Tuning a minibinder against a DUF4143 domain protein

The target is a DUF4143 domain-containing protein from Eubacteriales: MSGAFFESYVFSEIYKSYLNAGKEPPIYYYRDKDKKEIDLIIYENGALYPIEIKKSASPGKEAIKHFGVLEPVTEPDKFGELSQTKIKIGNGAVVCMANDLLPIDAKNWYVPAWMI

The starting design is an 88-residue minibinder: GKNIDLSKLPSRKDMTFIELLNAAGSFYEQIAENENSPEEVAKIIEEFERVFGMIPPSFDKSRLRTLYRQLKEKDPKGAEYIEKLLNQ

Co-folded model of the target and the binder:
Amino acid sequence: MSGAFFESYVFSEIYKSYLNAGKEPPIYYYRDKDKKEIDLIIYENGALYPIEIKKSASPGKEAIKHFGVLEPVTEPDKFGELSQTKIKIGNGAVVCMANDLLPIDAKNWYVPAWMI
Amino acid sequence: GKNIDLSKLPSRKDMTFIELLNAAGSFYEQIAENENSPEEVAKIIEEFERVFGMIPPSFDKSRLRTLYRQLKEKDPKGAEYIEKLLNQ
Repeated sequence: MSGAFFESYVFSEIYKSYLNAGKEPPIYYYRDKDKKEIDLIIYENGALYPIEIKKSASPGKEAIKHFGVLEPVTEPDKFGELSQTKIKIGNGAVVCMANDLLPIDAKNWYVPAWMI
Repeated sequence: GKNIDLSKLPSRKDMTFIELLNAAGSFYEQIAENENSPEEVAKIIEEFERVFGMIPPSFDKSRLRTLYRQLKEKDPKGAEYIEKLLNQ
């Protein structure tokens, strides 16, 4: 099974979970001018949840290297107070071929595909 | 979180992905929080099986045998459930 095939399967299962709940799937992706990418971002309950998909039983911590782009920027603006109080960054996930749910760090998990 | 009542969770097929991730995290947190109560751990494993269709992978046969020994005099129903898992 190719990595592209695995990614399509995982995306489809996540997408269906929202359709089955009667919701328009709140699923987005991220790409900026510096070519930083996040496979999926889910906006739910006032929070952004970053998600990567890796066809690997043991993906490295490199899989979450771009999640930091979602953190509130320290750059000053007249609305900086507003952005800090209104948008939360939820726990992130790397959906993969691991056998079990495993912590990556304080906010992020390796999530086995069988759980979806 | 400590606010999730595991017994009220639906089957995984009835949750959004984020709800599922939060539920899975709560199961593992509650197992860790209750590690000194074999009765509570057995209940949590049974609820995990109901929600996910399998027990948490970290509960291998060695860990299940230890749990069974802790339960058999104190919680016969819990012990019966764990014995069933050992005989699979």

The site is largely hydrophobic. From the binder's first helix, Phe17 sits among target Ile14, Ile51, Val95 and Ile116, while Ile18 and Leu21 lie against the target's strands. The binder's second helix and nearby loops cover target Trp114 and Met115. All structures and binding outcomes here are computed, not measured.

Problem: Should Arg12Ile be considered a downgrade from the starting design?

Solution: Yes, a predicted downgrade. Arg12, in a binder loop, hydrogen bonds to the backbone of target Trp114. Isoleucine rests against target Met115, but its side chain cannot donate a hydrogen bond, which may explain the loss.

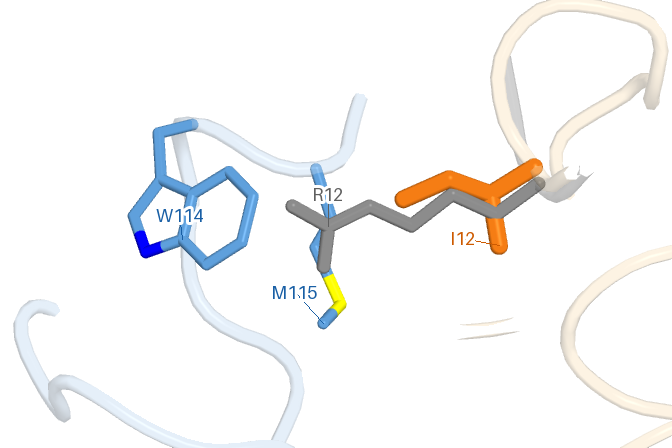
Arg12Ile beside target Trp114 and Met115, with the old binder overlaid on the new pose, the old side chain gray, the new one orange and target residues blue. In every panel, a dashed line is a polar contact in that particular model; only those that persist from model to model count as bonds in the text.

Problem: Does Met15Ser + Glu19Lys bind less well than the starting design?

Solution: Yes, far less well in the prediction. Binder Met15 only grazes target Ser17, and binder Glu19 sits near the similarly negative target Glu44. Reversing that charge looks attractive, yet the variant cannot be placed reliably, so the contacts offer no explanation.

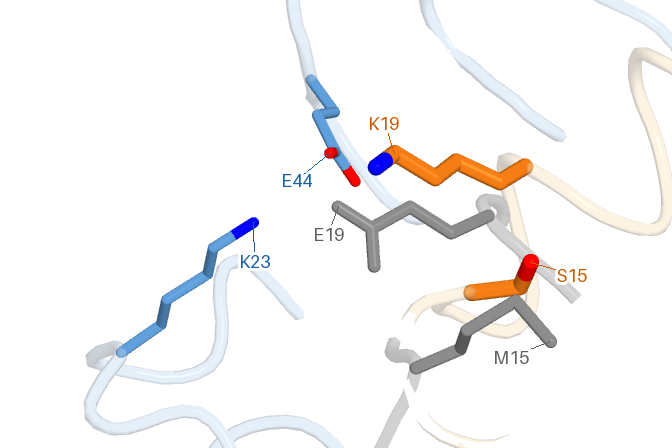
Met15Ser + Glu19Lys near target Lys23 and Glu44.

Problem: Will Ile18Asn + Tyr28Phe let the binder engage the target more strongly?

Solution: No, it is predicted to engage far less strongly. Asn18 hydrogen bonds to target Tyr18 and Glu44 but gives up isoleucine's packing against target Ile42. Phe28, lacking a hydroxyl, loses the bond to target Asp100. Either change could be responsible.

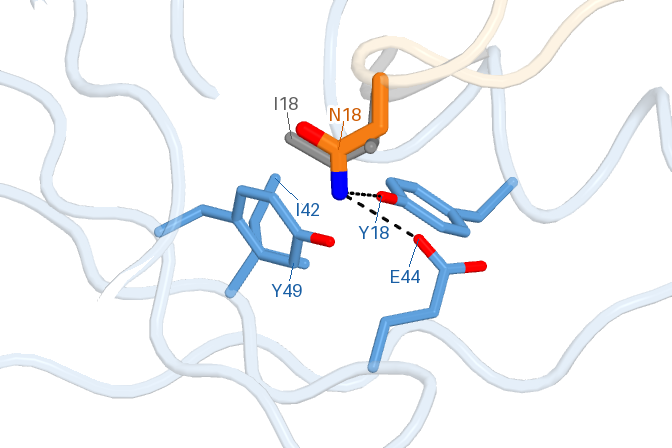
Ile18Asn among target Tyr18, Ile42, Glu44 and Tyr49.

Problem: How would binding shift with Met15Phe + Glu19Asp + Phe48Leu + Phe52Glu?

Solution: It is expected to weaken sharply, and no dependable pose emerges. Phe48 and Phe52, on the binder's second helix, originally cover target Trp114 and Met115. Shrinking one and charging the other plausibly spoils that greasy contact, though the remaining edits may contribute.

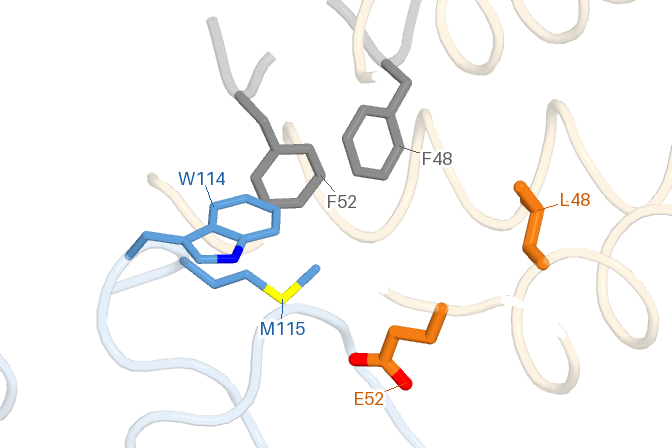
Phe48Leu + Phe52Glu overlaid on the earlier pose, beside target Trp114 and Met115.

Problem: What, in brief, does Leu21Ile + Ala24Ser do to binding?

Solution: It reduces predicted binding. Binder residue 21 switches from target Trp109 to Val111, while Ser24 stays against target Met115. Both new residues favor helices less than those they replace, a possible cost for the first helix.

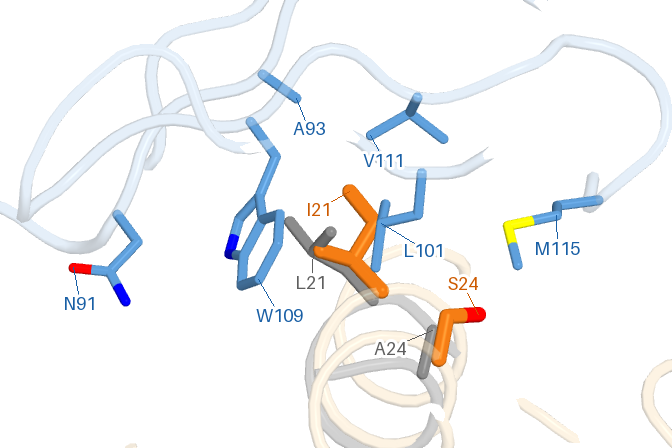
Leu21Ile + Ala24Ser near target Trp109, Val111 and Met115.

Problem: Does Phe17Lys count as a downgrade?

Solution: Yes, a large predicted downgrade. Lysine reaches the backbone of target Ile116 but abandons the ring's contacts with target Ile14, Ile51 and Val95. A flexible, charged side chain is probably a poor filling for this hydrophobic pocket.

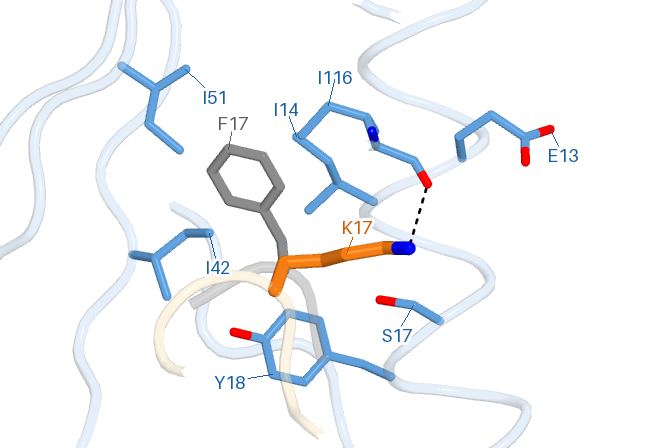
Phe17Lys among target Ile14, Ser17, Ile51 and Ile116.

Problem: Does Phe52Tyr + Ser58Lys bind less well than the starting design?

Solution: Yes, less well as modelled. Tyr52 still meets target Met115, and Lys58, like serine, merely brushes target Asp100. Elsewhere, binder Leu20 leaves target Ile116 and binder Leu21 trades target Trp109 for Val111. The edited residues' own contacts reveal no cause.

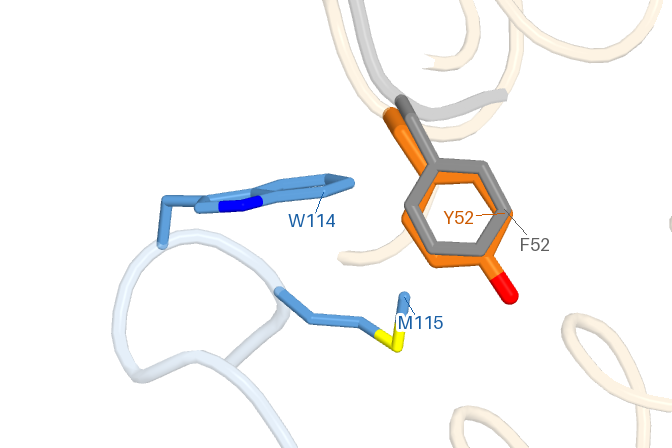
Phe52Tyr beside target Trp114 and Met115.

Problem: Will Phe17Leu + Glu19Leu + Leu20Ser + Met54Tyr give a stronger hold on the target?

Solution: No, the predicted hold is much weaker, with no reliable placement. The edits remove the ring from the pocket, shorten the side chain touching target Ile116 and alter a partner of target Trp114. Lost hydrophobic packing is a reasonable suspect.

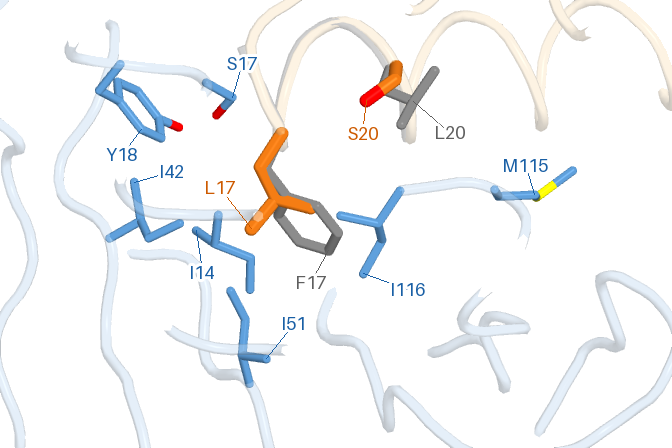
Phe17Leu + Leu20Ser overlaid on the earlier pose, near target Ile14, Ile51 and Ile116.

Problem: How would binding shift if the binder took on Thr16Met + Leu20Tyr + Leu21Met + Phe52Tyr?

Solution: It is predicted to weaken greatly. Methionine cannot reproduce the hydrogen bond from binder Thr16 to target Glu44, and Tyr20 adds bulk where leucine meets target Ile116. With the variant's position uncertain, these remain guesses at the cause.

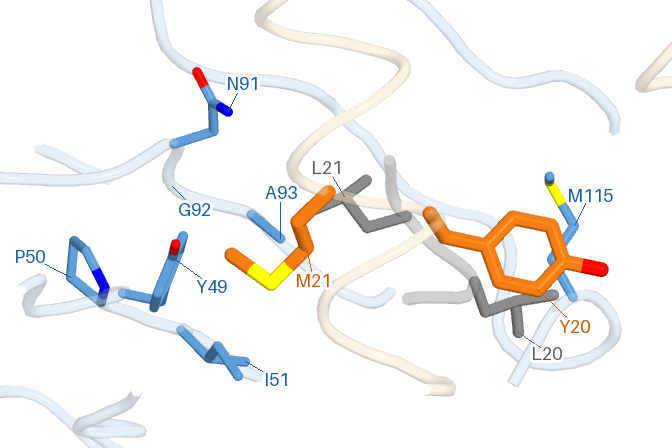
Leu20Tyr + Leu21Met near target Tyr49, Ile51, Asn91 and Met115.

Problem: What is the binding consequence of Met15Thr + Thr16Met + Phe17Gly + Pro57Tyr?

Solution: Greatly reduced predicted binding, without a trustworthy pose. Glycine leaves nothing to fill the pocket that binder Phe17 occupies. That seems costly, although replacing binder Pro57, which lies against target Asp100 and Trp114, could also matter.

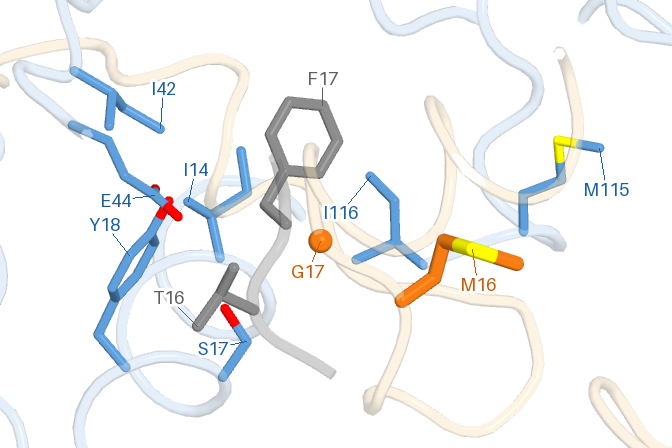
Thr16Met + Phe17Gly overlaid on the earlier pose, near target Ile14, Tyr18 and Glu44.

Problem: Should Met54Gln be considered a downgrade?

Solution: No, a predicted upgrade, and it is carried forward. This loop residue touches target Trp114 both before and after, while binder Leu20 loses target Ile116. A polar amide may suit the loop better, but the contacts do not explain the gain.

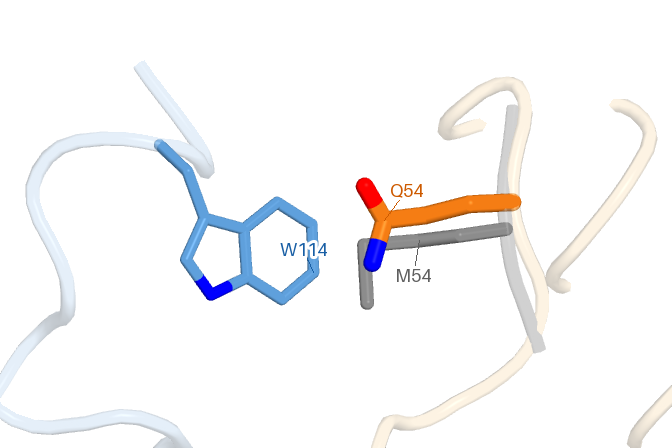
Met54Gln beside target Trp114.

Problem: Does Ile18Val + Glu35Arg bind less well than the best design so far?

Solution: No, it is predicted to bind better, and both edits stay. Val18 keeps the packing against target Ile42, Glu44 and Tyr49, and its backbone now hydrogen bonds to target Tyr18. Binder Phe17 also gains target Ile42 and Ala93. The smaller valine may let the helix settle closer, though Arg35, with no lasting target contact, could help indirectly.

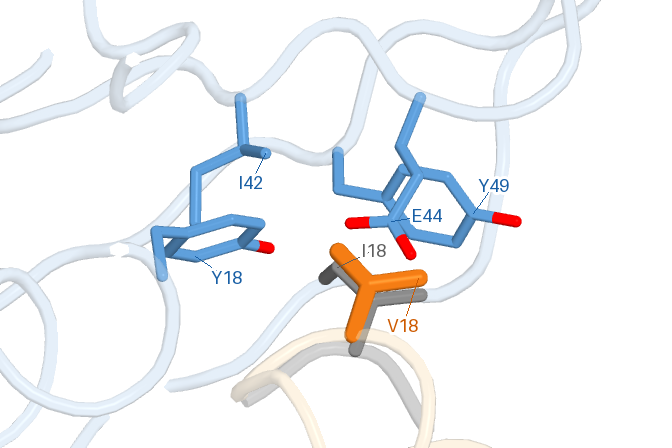
Ile18Val among target Tyr18, Ile42, Glu44 and Tyr49.

Problem: Will Arg12His let the binder engage the target more strongly?

Solution: No, about as strongly in the prediction, so arginine stays. Histidine hydrogen bonds to the target backbone at Met115 instead of Trp114. Unlike isoleucine, it preserves a polar link here, which may be why it is tolerated.

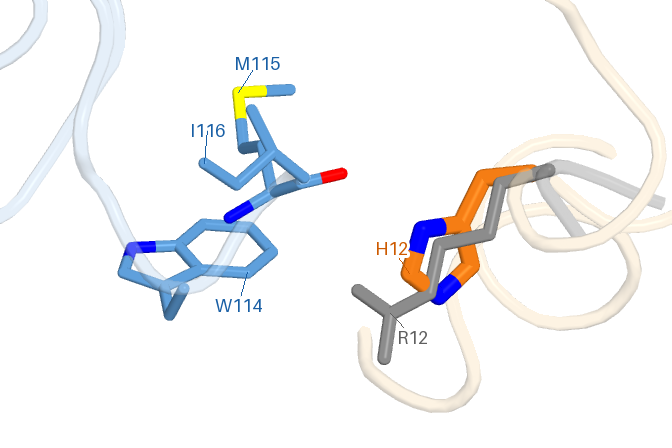
Arg12His beside target Trp114, Met115 and Ile116.

Problem: How would binding shift with Arg12Tyr + Gly25Gln?

Solution: It is expected to weaken sharply. Gln25, on the first helix, adds hydrogen bonds to target Trp109 and the backbone of target Ala106. However, Tyr12 lies against target Trp114 and Met115 without a backbone bond, and binder Thr16, Phe17 and Val18 all lose hydrogen bonds. Those losses may outweigh the gains.

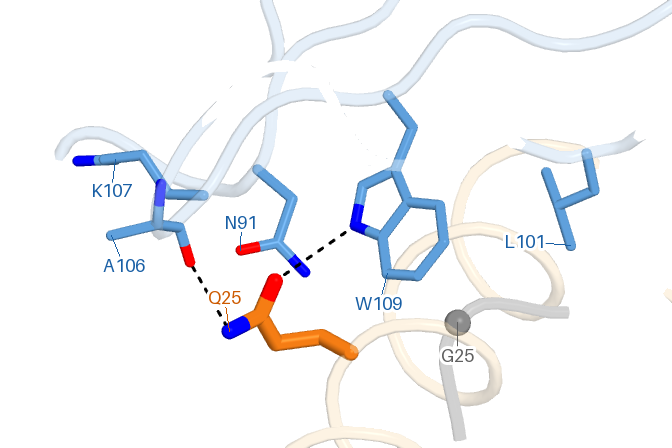
Gly25Gln near target Asn91, Ala106 and Trp109.

Problem: In short, what does Met15Gln + Phe17Val + Val18Ile + Phe52Thr mean for binding?

Solution: Much weaker predicted binding, with no settled arrangement. Valine is probably too short for the pocket around binder Phe17, and Thr52 offers less hydrophobic surface to target Met115. No edit can be blamed individually.

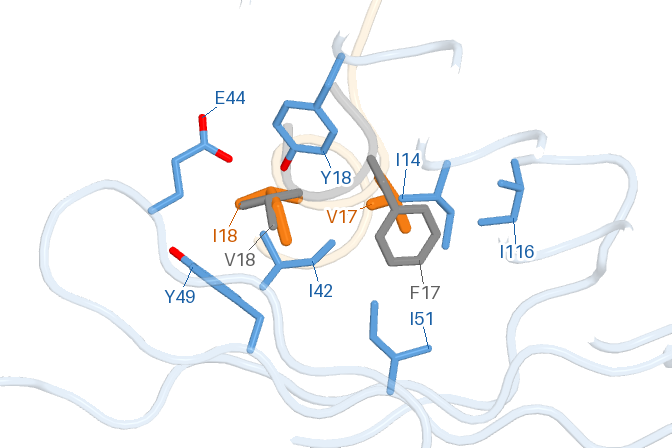
Phe17Val + Val18Ile near target Ile14, Ile42, Tyr49 and Ile51.

Problem: Is Leu86Ile a downgrade from the best design so far?

Solution: No, essentially a lateral move in predicted binding, and it is not kept. Neither side chain at this position on the binder's fourth helix makes lasting contact with the target, which fits the neutral result.

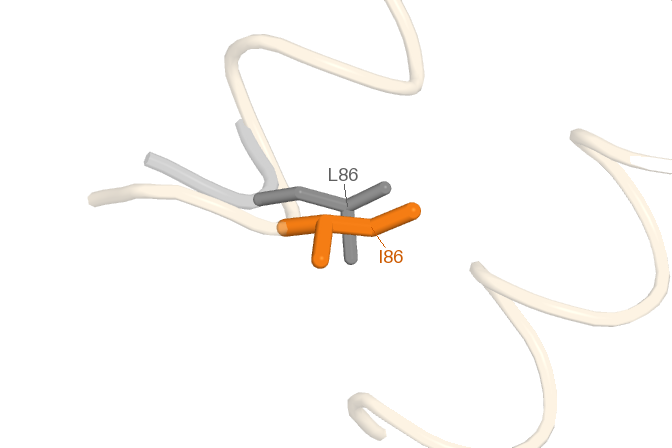
Leu86Ile, with no target residue close enough to draw.

Problem: Does Arg12Tyr + Val18Leu bind less well than the best design so far?

Solution: Yes, far less well as modelled. Both positions lose their hydrogen bonds, the binder shifts, and its Phe17 leaves target Ile14. The longer leucine may displace the helix, but Tyr12 also appears in an earlier large loss, so both are suspects.

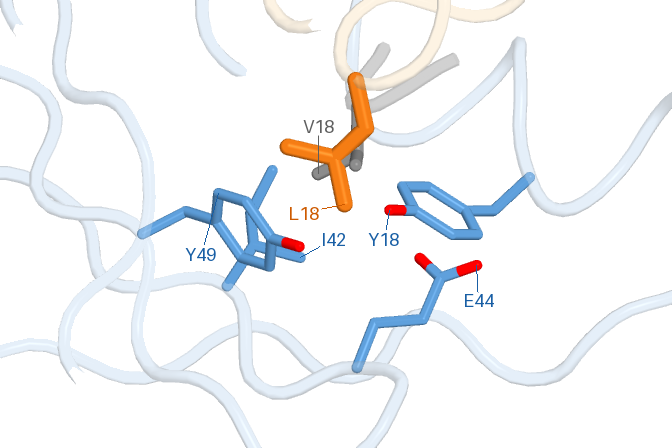
Val18Leu among target Tyr18, Ile42, Glu44 and Tyr49.

Problem: Will Arg12His + Gly25Gln + Tyr28Ala + Pro76Lys let the binder engage more strongly?

Solution: Yes, more strongly in the prediction, and all are kept. His12 bonds to the backbone of target Met115, and Gln25 bonds to target Asn91, Trp109 and the Ala106 backbone. Ala28 gives up target Asp100 and Leu101 but still touches Trp109, while Lys76 makes no steady contact. Gln25 fares very differently alongside Tyr12 and Tyr28, so histidine's bond or the room freed by alanine may matter, though neither is isolated here.

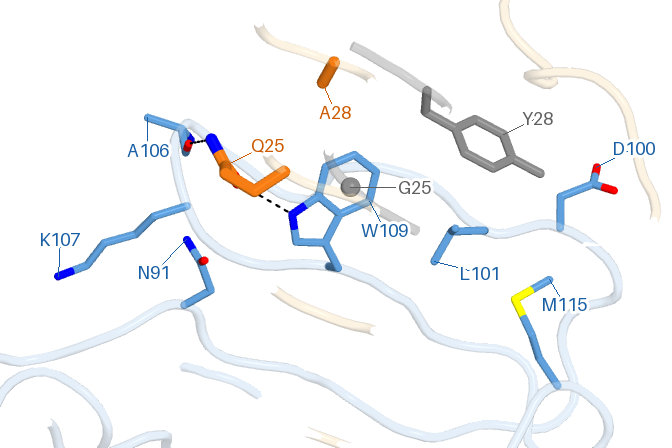
Gly25Gln + Tyr28Ala near target Asn91, Asp100, Ala106 and Trp109.

Problem: How would binding shift with Phe17Tyr + Glu19Arg + Leu21Phe + Gln54Ser?

Solution: It is predicted to weaken greatly. Tyr17 loses target Ile42, Ala93, Val95 and Val111, perhaps because its hydroxyl suits the pocket poorly. Ser54 also lacks the bonds that Gln54 by now makes to the target backbone at Asn99 and Leu101. The bulkier Phe21, which trades target Ala93 for Val111, may share the blame.

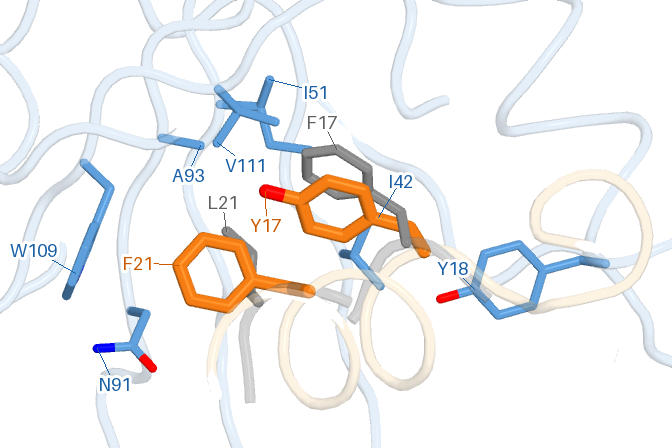
Phe17Tyr + Leu21Phe near target Ile42, Ile51, Ala93 and Trp109.

The best design overall carries Arg12His + Ile18Val + Gly25Gln + Tyr28Ala + Glu35Arg + Met54Gln + Pro76Lys. It has a confidently modelled interface and is predicted to bind far better than the start.

Its sequence is: GKNIDLSKLPSHKDMTFVELLNAAQSFAEQIAENRNSPEEVAKIIEEFERVFGQIPPSFDKSRLRTLYRQLKEKDKKGAEYIEKLLNQ

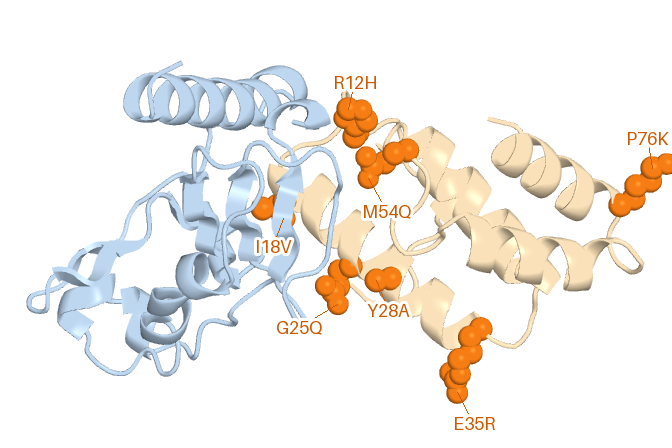
The final complex, with the target pale blue, the binder pale orange and side chains that differ from the start as orange spheres.

The predictions favor a hydrophobic core built on binder Phe17, in the pocket lined by target Ile14, Ile42, Ile51, Val95 and Ile116. Every variant replacing it does far worse, although only lysine is tested alone. Beside it, the favored binder has a compact valine at 18 and keeps Leu21 and Ala24 against target Trp109, with Phe48 and Phe52 covering the patch formed by target Leu101 and Met115.

Around that core, the predictions favor side chains that can hydrogen bond to the target backbone: histidine or arginine at binder position 12, glutamine at 54, and glutamine at 25 in the company of His12 and Ala28. They discourage isoleucine at 12 and lysine at 17. On the weaker evidence of combined edits, they also discourage tyrosine at 12, asparagine or leucine at 18, and polar replacements for Phe52.